# Nanobody variants against a DUF3081 family protein

The starting design was a 125-residue nanobody (VHH) modelled against a DUF3081 family protein from Gammaproteobacteria. All structures and binding effects described here were inferred by computation, not observed.

Target sequence: MDQHIDIQKCLLAFARILDKGEQVAGGYFLEGVTAKSMDDGYTVMLGNRDCQLSIYFHNKFGIESPSQKSTDAFIKLLYRIAEQ

Starting design: EVQLVESGGGLVQPGGSLRLSCAASRFSVRALYMYWVRQAPGKGLEWVSEISQREGTIKYPDSVKGRFTISRDNAKNTLYLQMNSLRPEDTAVYYCAARATPSPGGLSDPTFRYRGQGTLVTVSS

Here is the predicted structure of the unmutated complex.
Amino acid sequence: MDQHIDIQKCLLAFARILDKGEQVAGGYFLEGVTAKSMDDGYTVMLGNRDCQLSIYFHNKFGIESPSQKSTDAFIKLLYRIAEQ
Amino acid sequence: EVQLVESGGGLVQPGGSLRLSCAASRFSVRALYMYWVRQAPGKGLEWVSEISQREGTIKYPDSVKGRFTISRDNAKNTLYLQMNSLRPEDTAVYYCAARATPSPGGLSDPTFRYRGQGTLVTVSS
């Protein structure tokens, strides 16, 4: 599994969730992923049951996850959503 | 892949009008913050309009406020810029752009930034 994260694909997944997803509290939900723009005006958040990906300025990011396995699975899911 | 394709530019007399179009692929124009930006010959990029996600909150800088109108047609997945009362200083290549978050007035923010090849607007007698 490639450890590099393609932030542009994650942002495409974000856009698809905003377009196709069901509106939920403060965000949108599609295929098990919640997506929202944070109140700071600079951060987007993507999350599933296990993982949270925050994307900041200059494509910096942070991940909260219980394991690398969970991270890898979540990133693969985001890539699939981006390519639909 | 994501593409943005601008069209509708041309030569127009001062005081005239043009409508620019930006067709988007691979994402819905309602899902992102959409922008029109322009670059005059020998100058940097200047932001001229912003429309926000979904509900479409709209912003303009003072230089174009009252003359330019941004809109989008979600069914056609197309962004528009209606330009009225055009002036010679509006001469520029106009680009549409997409972002995941609003820009606080900067065009240097790299977050999810797509830009087309541009369409030339020339305002001249």

Residues are numbered sequentially along each chain, not by an antibody scheme. The binder's CDR1 lay against a target helix, with Ser28 and Arg30 hydrogen bonded to target Asp19, and Ala31 and Leu32 covering target Phe14, Ala15 and Leu18. In CDR2, Arg54 reached target Leu18 and Tyr28. CDR3 set Ala100, Phe112 and Tyr114 against target Phe14, Leu11 and Gln8, respectively, while Thr101 and Pro104 met the loop around target Tyr42.

Each design was compared with its parent sequence, the best one available at that point.

## Phe112Leu

Binder Phe112, in CDR3, rested on Leu11 of the target helix. Against the parent sequence, the Phe112Leu variant lost on predicted affinity. It could not be placed reliably, but the smaller leucine may have covered this hydrophobic spot less well than the ring.

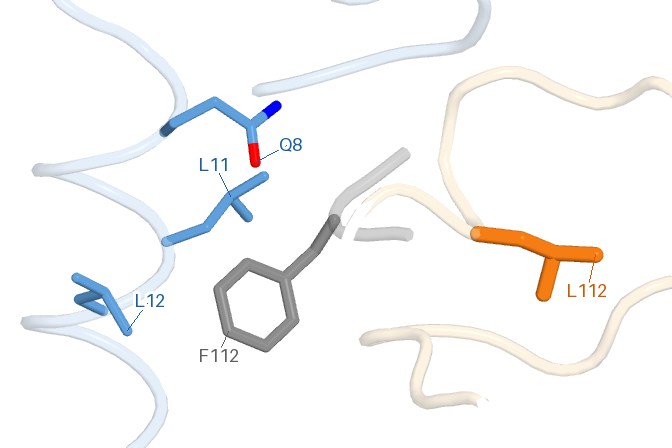
Phe112Leu laid onto the parent's pose near target Gln8, Leu11 and Leu12, with the old side chain gray, the new one orange and target residues blue. In every panel, a dashed line is a polar contact in that particular model; the description keeps to bonds found in a majority of the models.

## Thr101Gln

Binder Thr101, in CDR3, lay against target Gly41, Tyr42 and Thr43, where a loop enters a strand. In the modelled complex, Thr101Gln was an affinity-reducing mutation. No dependable pose emerged; a long, flexible amide may fit here less well than compact, branched threonine.

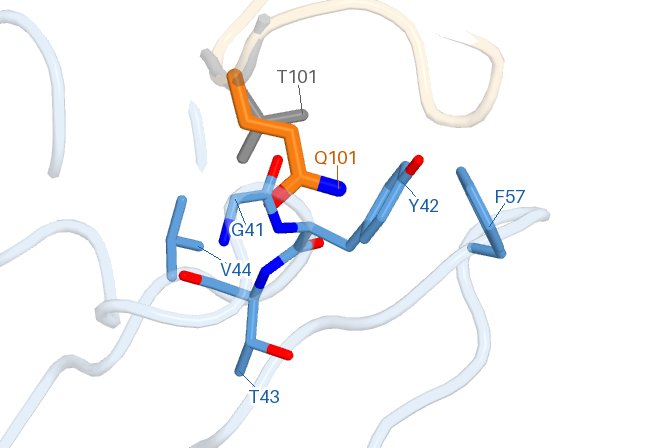
Thr101Gln laid onto the parent's pose near target Gly41, Tyr42, Thr43, Val44 and Phe57.

## Thr101Phe

Phenylalanine next replaced the same threonine beside target Gly41 to Thr43. The model suggested that Thr101Phe hindered recognition of the target. Its contacts were uncertain, though the ring may have needed more room than the site offered.

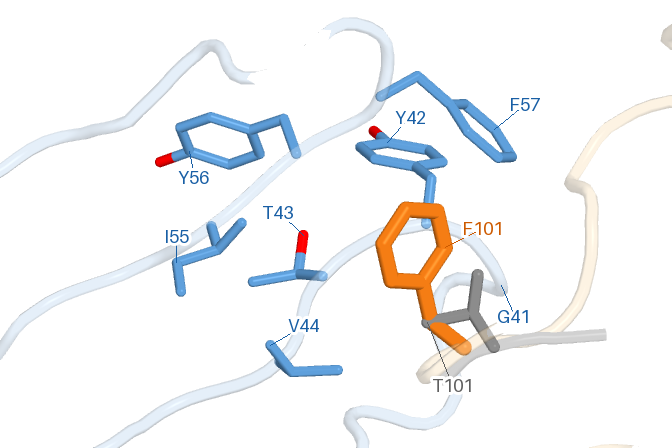
Thr101Phe with target Gly41 to Val44 and Ile55 to Phe57.

## Thr101Trp

Thr101Trp put the largest side chain in place of the threonine that touched target Tyr42 and its neighbours. It was predicted to render the binder less potent at binding than the parent sequence. Again the placement was unreliable. All three replacements were larger than threonine, which suggested a limit on size regardless of polarity.

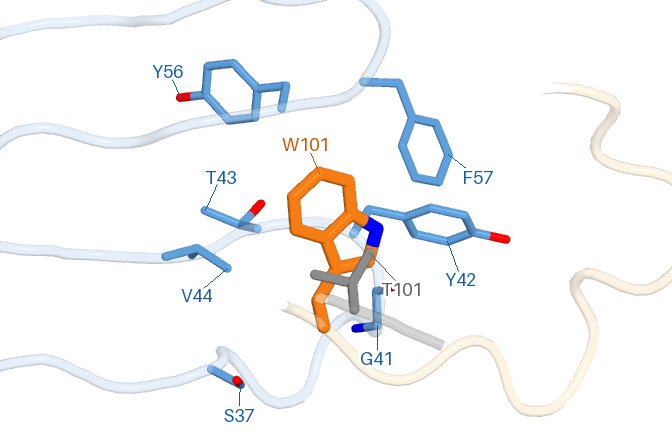
Thr101Trp with target Ser37, Gly41 to Val44, Tyr56 and Phe57.

## Arg30Ser

Binder Arg30, in CDR1, formed a salt bridge with target Asp19 and a hydrogen bond to its backbone. In the calculation, Arg30Ser seemed to hurt binding. The variant had no trustworthy pose, but short, neutral serine cannot form that ion pair, a likely reason for the decline.

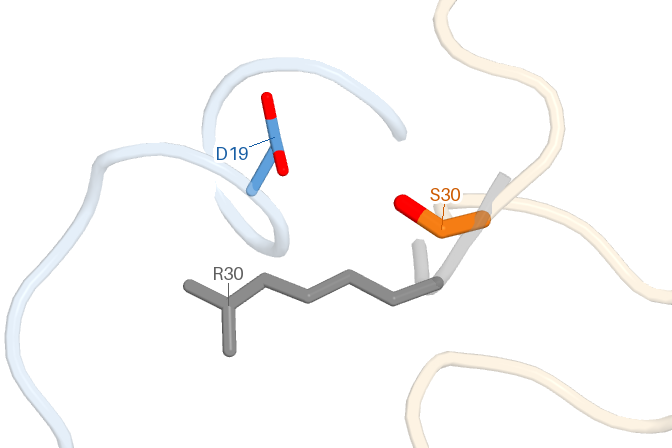
Arg30Ser beside target Asp19.

## Leu32Arg

Binder Leu32, also in CDR1, leaned on Phe14 of the target helix. The Leu32Arg variant fell behind the parent sequence in computed affinity. Its position on the target was unresolved; bringing a charge into a hydrophobic contact probably carried a desolvation cost. The starting design therefore remained the parent sequence.

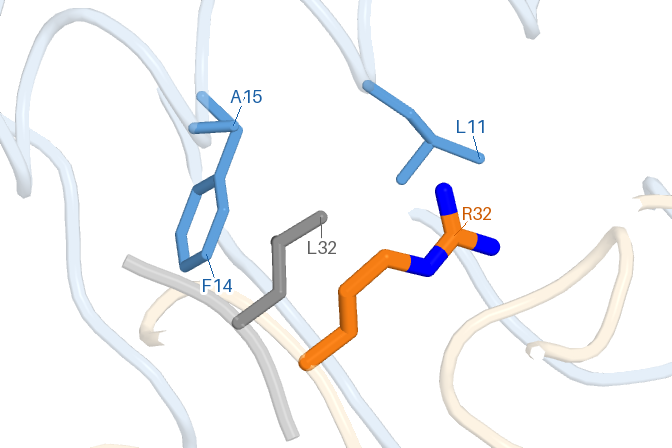
Leu32Arg with target Leu11, Phe14 and Ala15.

## Thr111Tyr

Binder Thr111, in CDR3, only grazed target Leu11, Tyr56, Phe57 and Asn59. For the modelled complex, Thr111Tyr was an affinity-enhancing mutation, and it was carried forward. The tyrosine packed against target Phe57 and His58, and binder Arg113 gained a hydrogen bond to target Asn59. The ring probably bridged a gap to aromatic surface that threonine could scarcely reach.

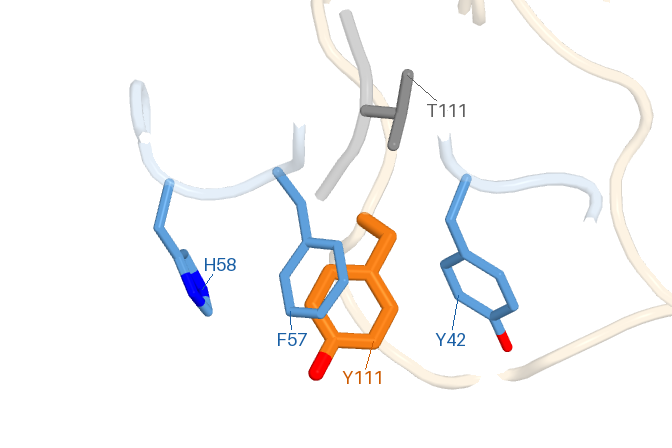
Thr111Tyr, with the earlier binder laid onto the variant's pose, near target Tyr42, Phe57 and His58.

## Arg113Asp

Besides bonding to target Asn59, binder Arg113 in CDR3 lay against target Leu11. Modelling suggested that Arg113Asp enhanced recognition of the target, and it joined Thr111Tyr in the parent sequence. The aspartate hardly reached Leu11, while binder Pro104 gained contact with target Gly41. The local contacts did not explain the improvement, although removing a long, positive side chain may have let CDR3 settle more favorably.

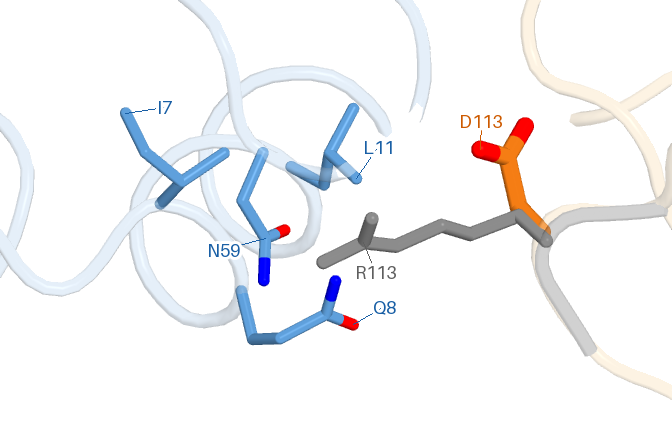
Arg113Asp with target Ile7, Gln8, Leu11 and Asn59.

## Arg30Ser on Thr111Tyr + Arg113Asp

Arg30Ser was then made in the updated parent sequence, where binder Arg30 held target Asp19 through packing, a salt bridge and a hydrogen bond to its backbone. The mutation was predicted to leave the binder far less potent at binding. No reliable pose was obtained. The CDR3 mutations had apparently not made this CDR1 charge pair dispensable.

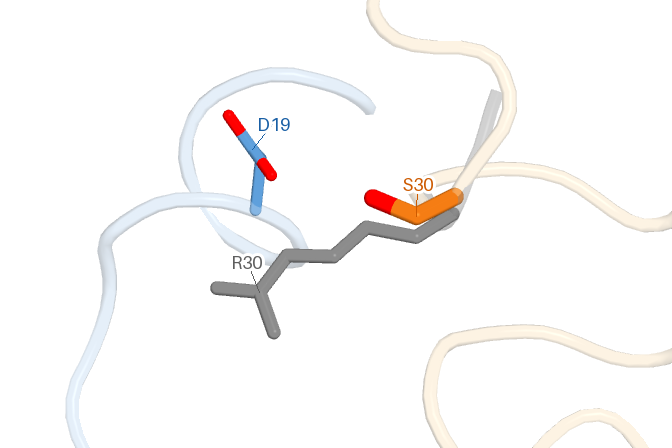
Arg30Ser in this background, beside target Asp19.

## Pro104Leu

Binder Pro104, in CDR3, sat on the target loop at Gly41 and Tyr42. Pro104Leu seemed to help binding in the model and was retained. Leucine packed against target Asp40 and Gly41, shifting the contact along the loop. Its longer reach, or release of proline's backbone constraint, may have improved the fit.

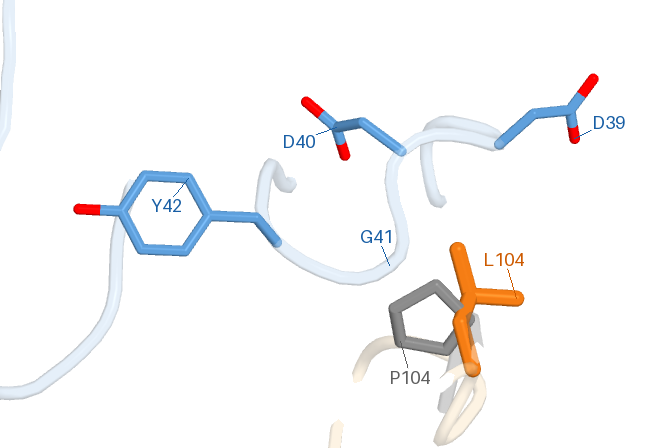
Pro104Leu with target Asp39, Asp40, Gly41 and Tyr42.

## Arg30Thr

In the parent sequence, now Pro104Leu + Thr111Tyr + Arg113Asp, binder Arg30 still bonded to the side chain and backbone of target Asp19. Against this parent, Arg30Thr lost on predicted affinity. Threonine only brushed Asp19, and packing was also lost between binder Ala31 and target Asp19 and between binder Gln53 and target Leu18. Like serine, it probably lacked the reach and charge to secure this side of the interface.

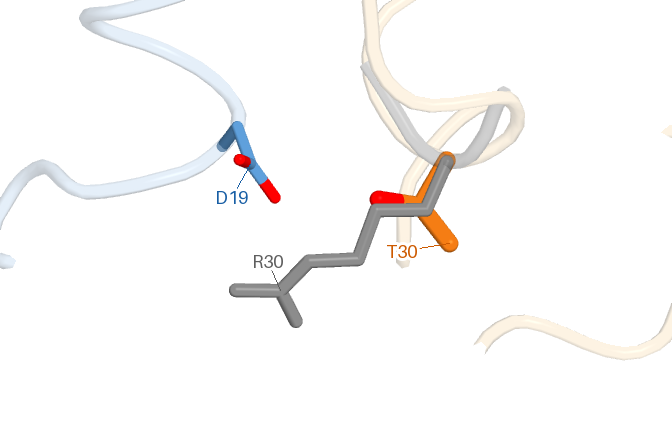
Arg30Thr beside target Asp19.

## Phe27Val

Binder Phe27, in CDR1, made only marginal contact with Leu12 and Ala15 of the target helix. Phe27Val was computed to be a strongly affinity-reducing mutation. The variant could not be positioned with confidence, and such slight original contacts did not account for so large an effect. The ring may instead have supported the shape of CDR1.

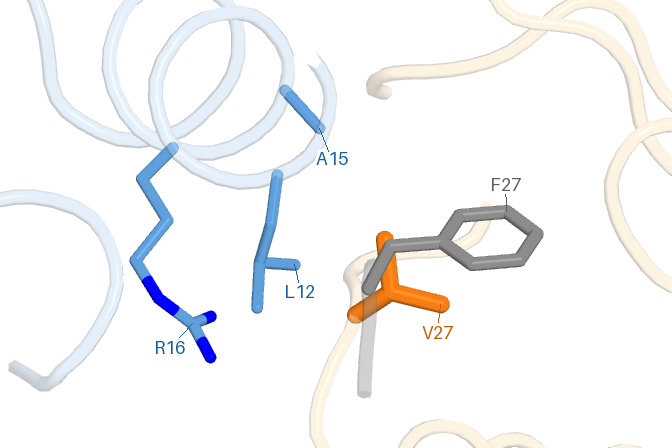
Phe27Val with target Leu12, Ala15 and Arg16.

## Tyr111Asp

Binder Tyr111 lay against target Phe57 and His58 and, in this parent sequence, hydrogen bonded to the His58 backbone. The model indicated that Tyr111Asp hindered recognition. Aspartate kept only a glancing contact with His58, and binder Tyr114 lost its hydrogen bond to target Gln8. A short carboxylate was presumably a poor substitute for a ring on this aromatic patch.

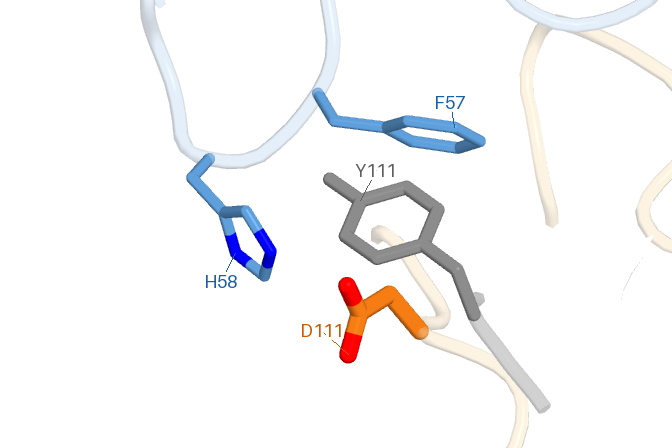
Tyr111Asp with target Phe57 and His58.

## Ser28Gly

Binder Ser28, in CDR1, touched target Asp19 and hydrogen bonded to it. Ser28Gly was predicted to leave the binder about as potent at binding as the parent sequence, and it was not adopted. Glycine scarcely met Asp19, and the bond from binder Tyr114 to target Gln8 disappeared, but binder Arg30 gained packing against Asp19. The arginine may have compensated, or the lost bonds may have contributed little.

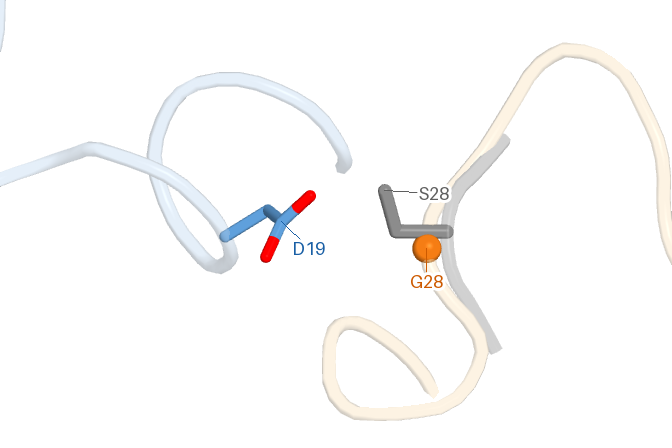
Ser28Gly beside target Asp19.

## Tyr111Trp

Tyr111Trp exchanged the binder tyrosine on target Phe57 and His58 for a larger aromatic residue. By computation, it seemed to hurt binding. Tryptophan still packed against both residues but made no hydrogen bond to the His58 backbone, suggesting that aromatic surface alone could not match tyrosine's shape and hydroxyl group.

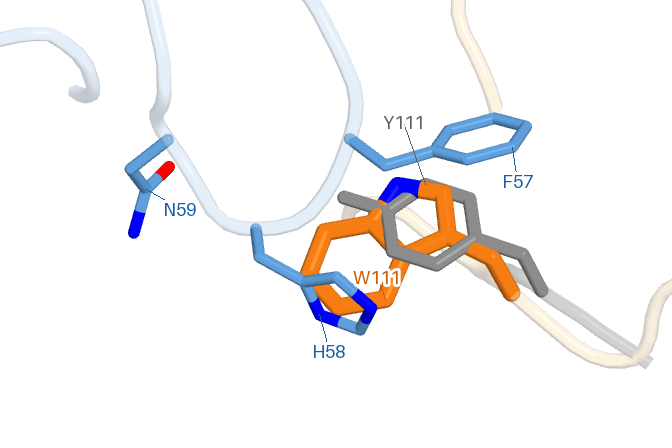
Tyr111Trp with target Phe57, His58 and Asn59.

## Tyr111Leu

An aliphatic side chain then replaced the same tyrosine at target Phe57 and His58. Against the parent sequence, Tyr111Leu lost heavily on predicted affinity. Leucine packed only against His58, giving up both the Phe57 contact and the hydrogen bond. Those losses probably contributed, although they did not explain why the decline was steeper than with aspartate.

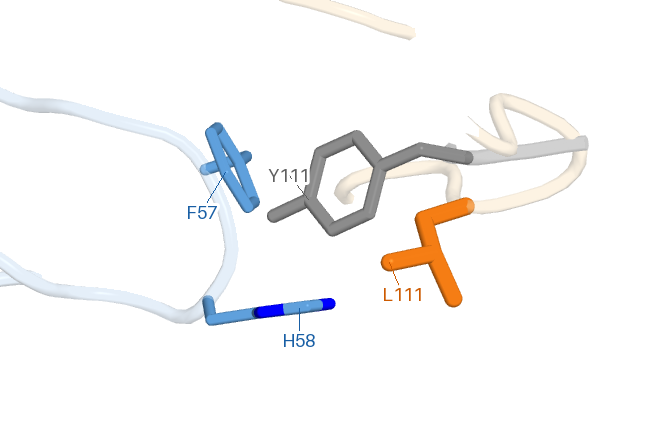
Tyr111Leu with target Phe57 and His58.

## Asp113Asn

Binder Asp113 sat at the edge of the interface, in faint contact with target Leu11. In the modelled complex, Asp113Asn was an affinity-enhancing mutation, and it entered the parent sequence. Asparagine touched Leu11 just as lightly, so no new contact explained the gain. With asparagine ahead of aspartate, and aspartate ahead of arginine, the position appeared to suit a short, preferably uncharged side chain.

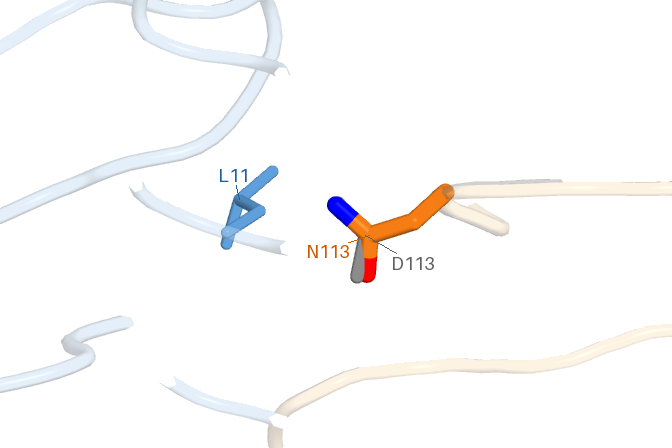
Asp113Asn beside target Leu11.

## Ala100Tyr

Binder Ala100, in CDR3, rested on target Phe14 while its backbone hydrogen bonded to target Ser37. The model suggested that Ala100Tyr greatly hindered recognition, and it was not kept. Tyrosine preserved both interactions and also reached target Leu11 and Val44. However, binder Leu32 lost its packing against Phe14, and binder Tyr111 lost both its packing and its hydrogen bond with target His58. The added bulk probably wedged the neighbouring contacts apart.

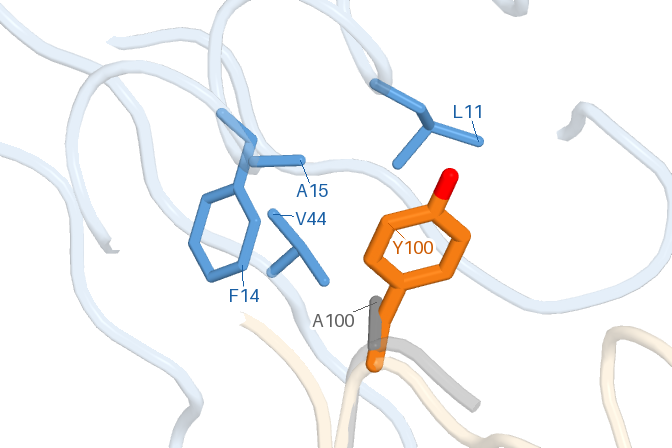
Ala100Tyr with target Leu11, Phe14, Ala15 and Val44.

## Pro104Leu + Thr111Tyr + Arg113Asn

The best design of the series differed from the start by Pro104Leu + Thr111Tyr + Arg113Asn, all in CDR3, with the last reached by way of aspartate. It ranked far above the starting design in predicted binding, and its interface was modelled with confidence.

Final design: EVQLVESGGGLVQPGGSLRLSCAASRFSVRALYMYWVRQAPGKGLEWVSEISQREGTIKYPDSVKGRFTISRDNAKNTLYLQMNSLRPEDTAVYYCAARATPSLGGLSDPYFNYRGQGTLVTVSS

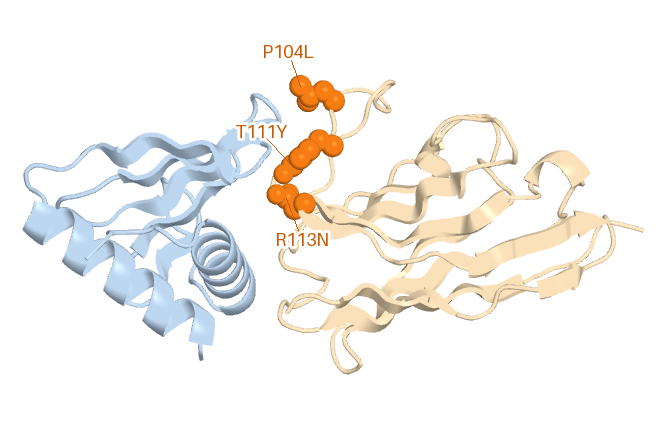
The whole final complex, with the target pale blue, the binder pale orange and the side chains of Pro104Leu + Thr111Tyr + Arg113Asn as orange spheres.

## Side-chain preferences of the target

Along the target helix, the predictions favored a long, positive side chain at binder position 30 to pair with target Asp19, whereas the nearby binder Ser28 could give way to glycine. They also favored hydrophobic cover, with binder Leu32 and a small Ala100 sharing target Phe14, and binder Phe112 on target Leu11. Binder Phe27 was strongly preferred to valine despite little direct contact. In the final model, Gln53 and Arg54 of CDR2 added hydrogen bonds and packing around target Leu18, Gly21, Tyr28 and Ser37, but neither was varied.

Across the target's loops and strands, the predictions favored compact threonine at binder position 101 against target Gly41 to Thr43, and leucine over proline at 104 against target Asp40 and Gly41. Binder position 111 was best served by tyrosine, which combined aromatic packing on target Phe57 and His58 with a hydrogen bond to the His58 backbone. At the peripheral position 113, neutral asparagine ranked highest.

The binder mutations to avoid, on these predictions, were those that shortened Arg30, charged position 32, enlarged positions 100 or 101, replaced Tyr111, or removed the rings at 27 and 112.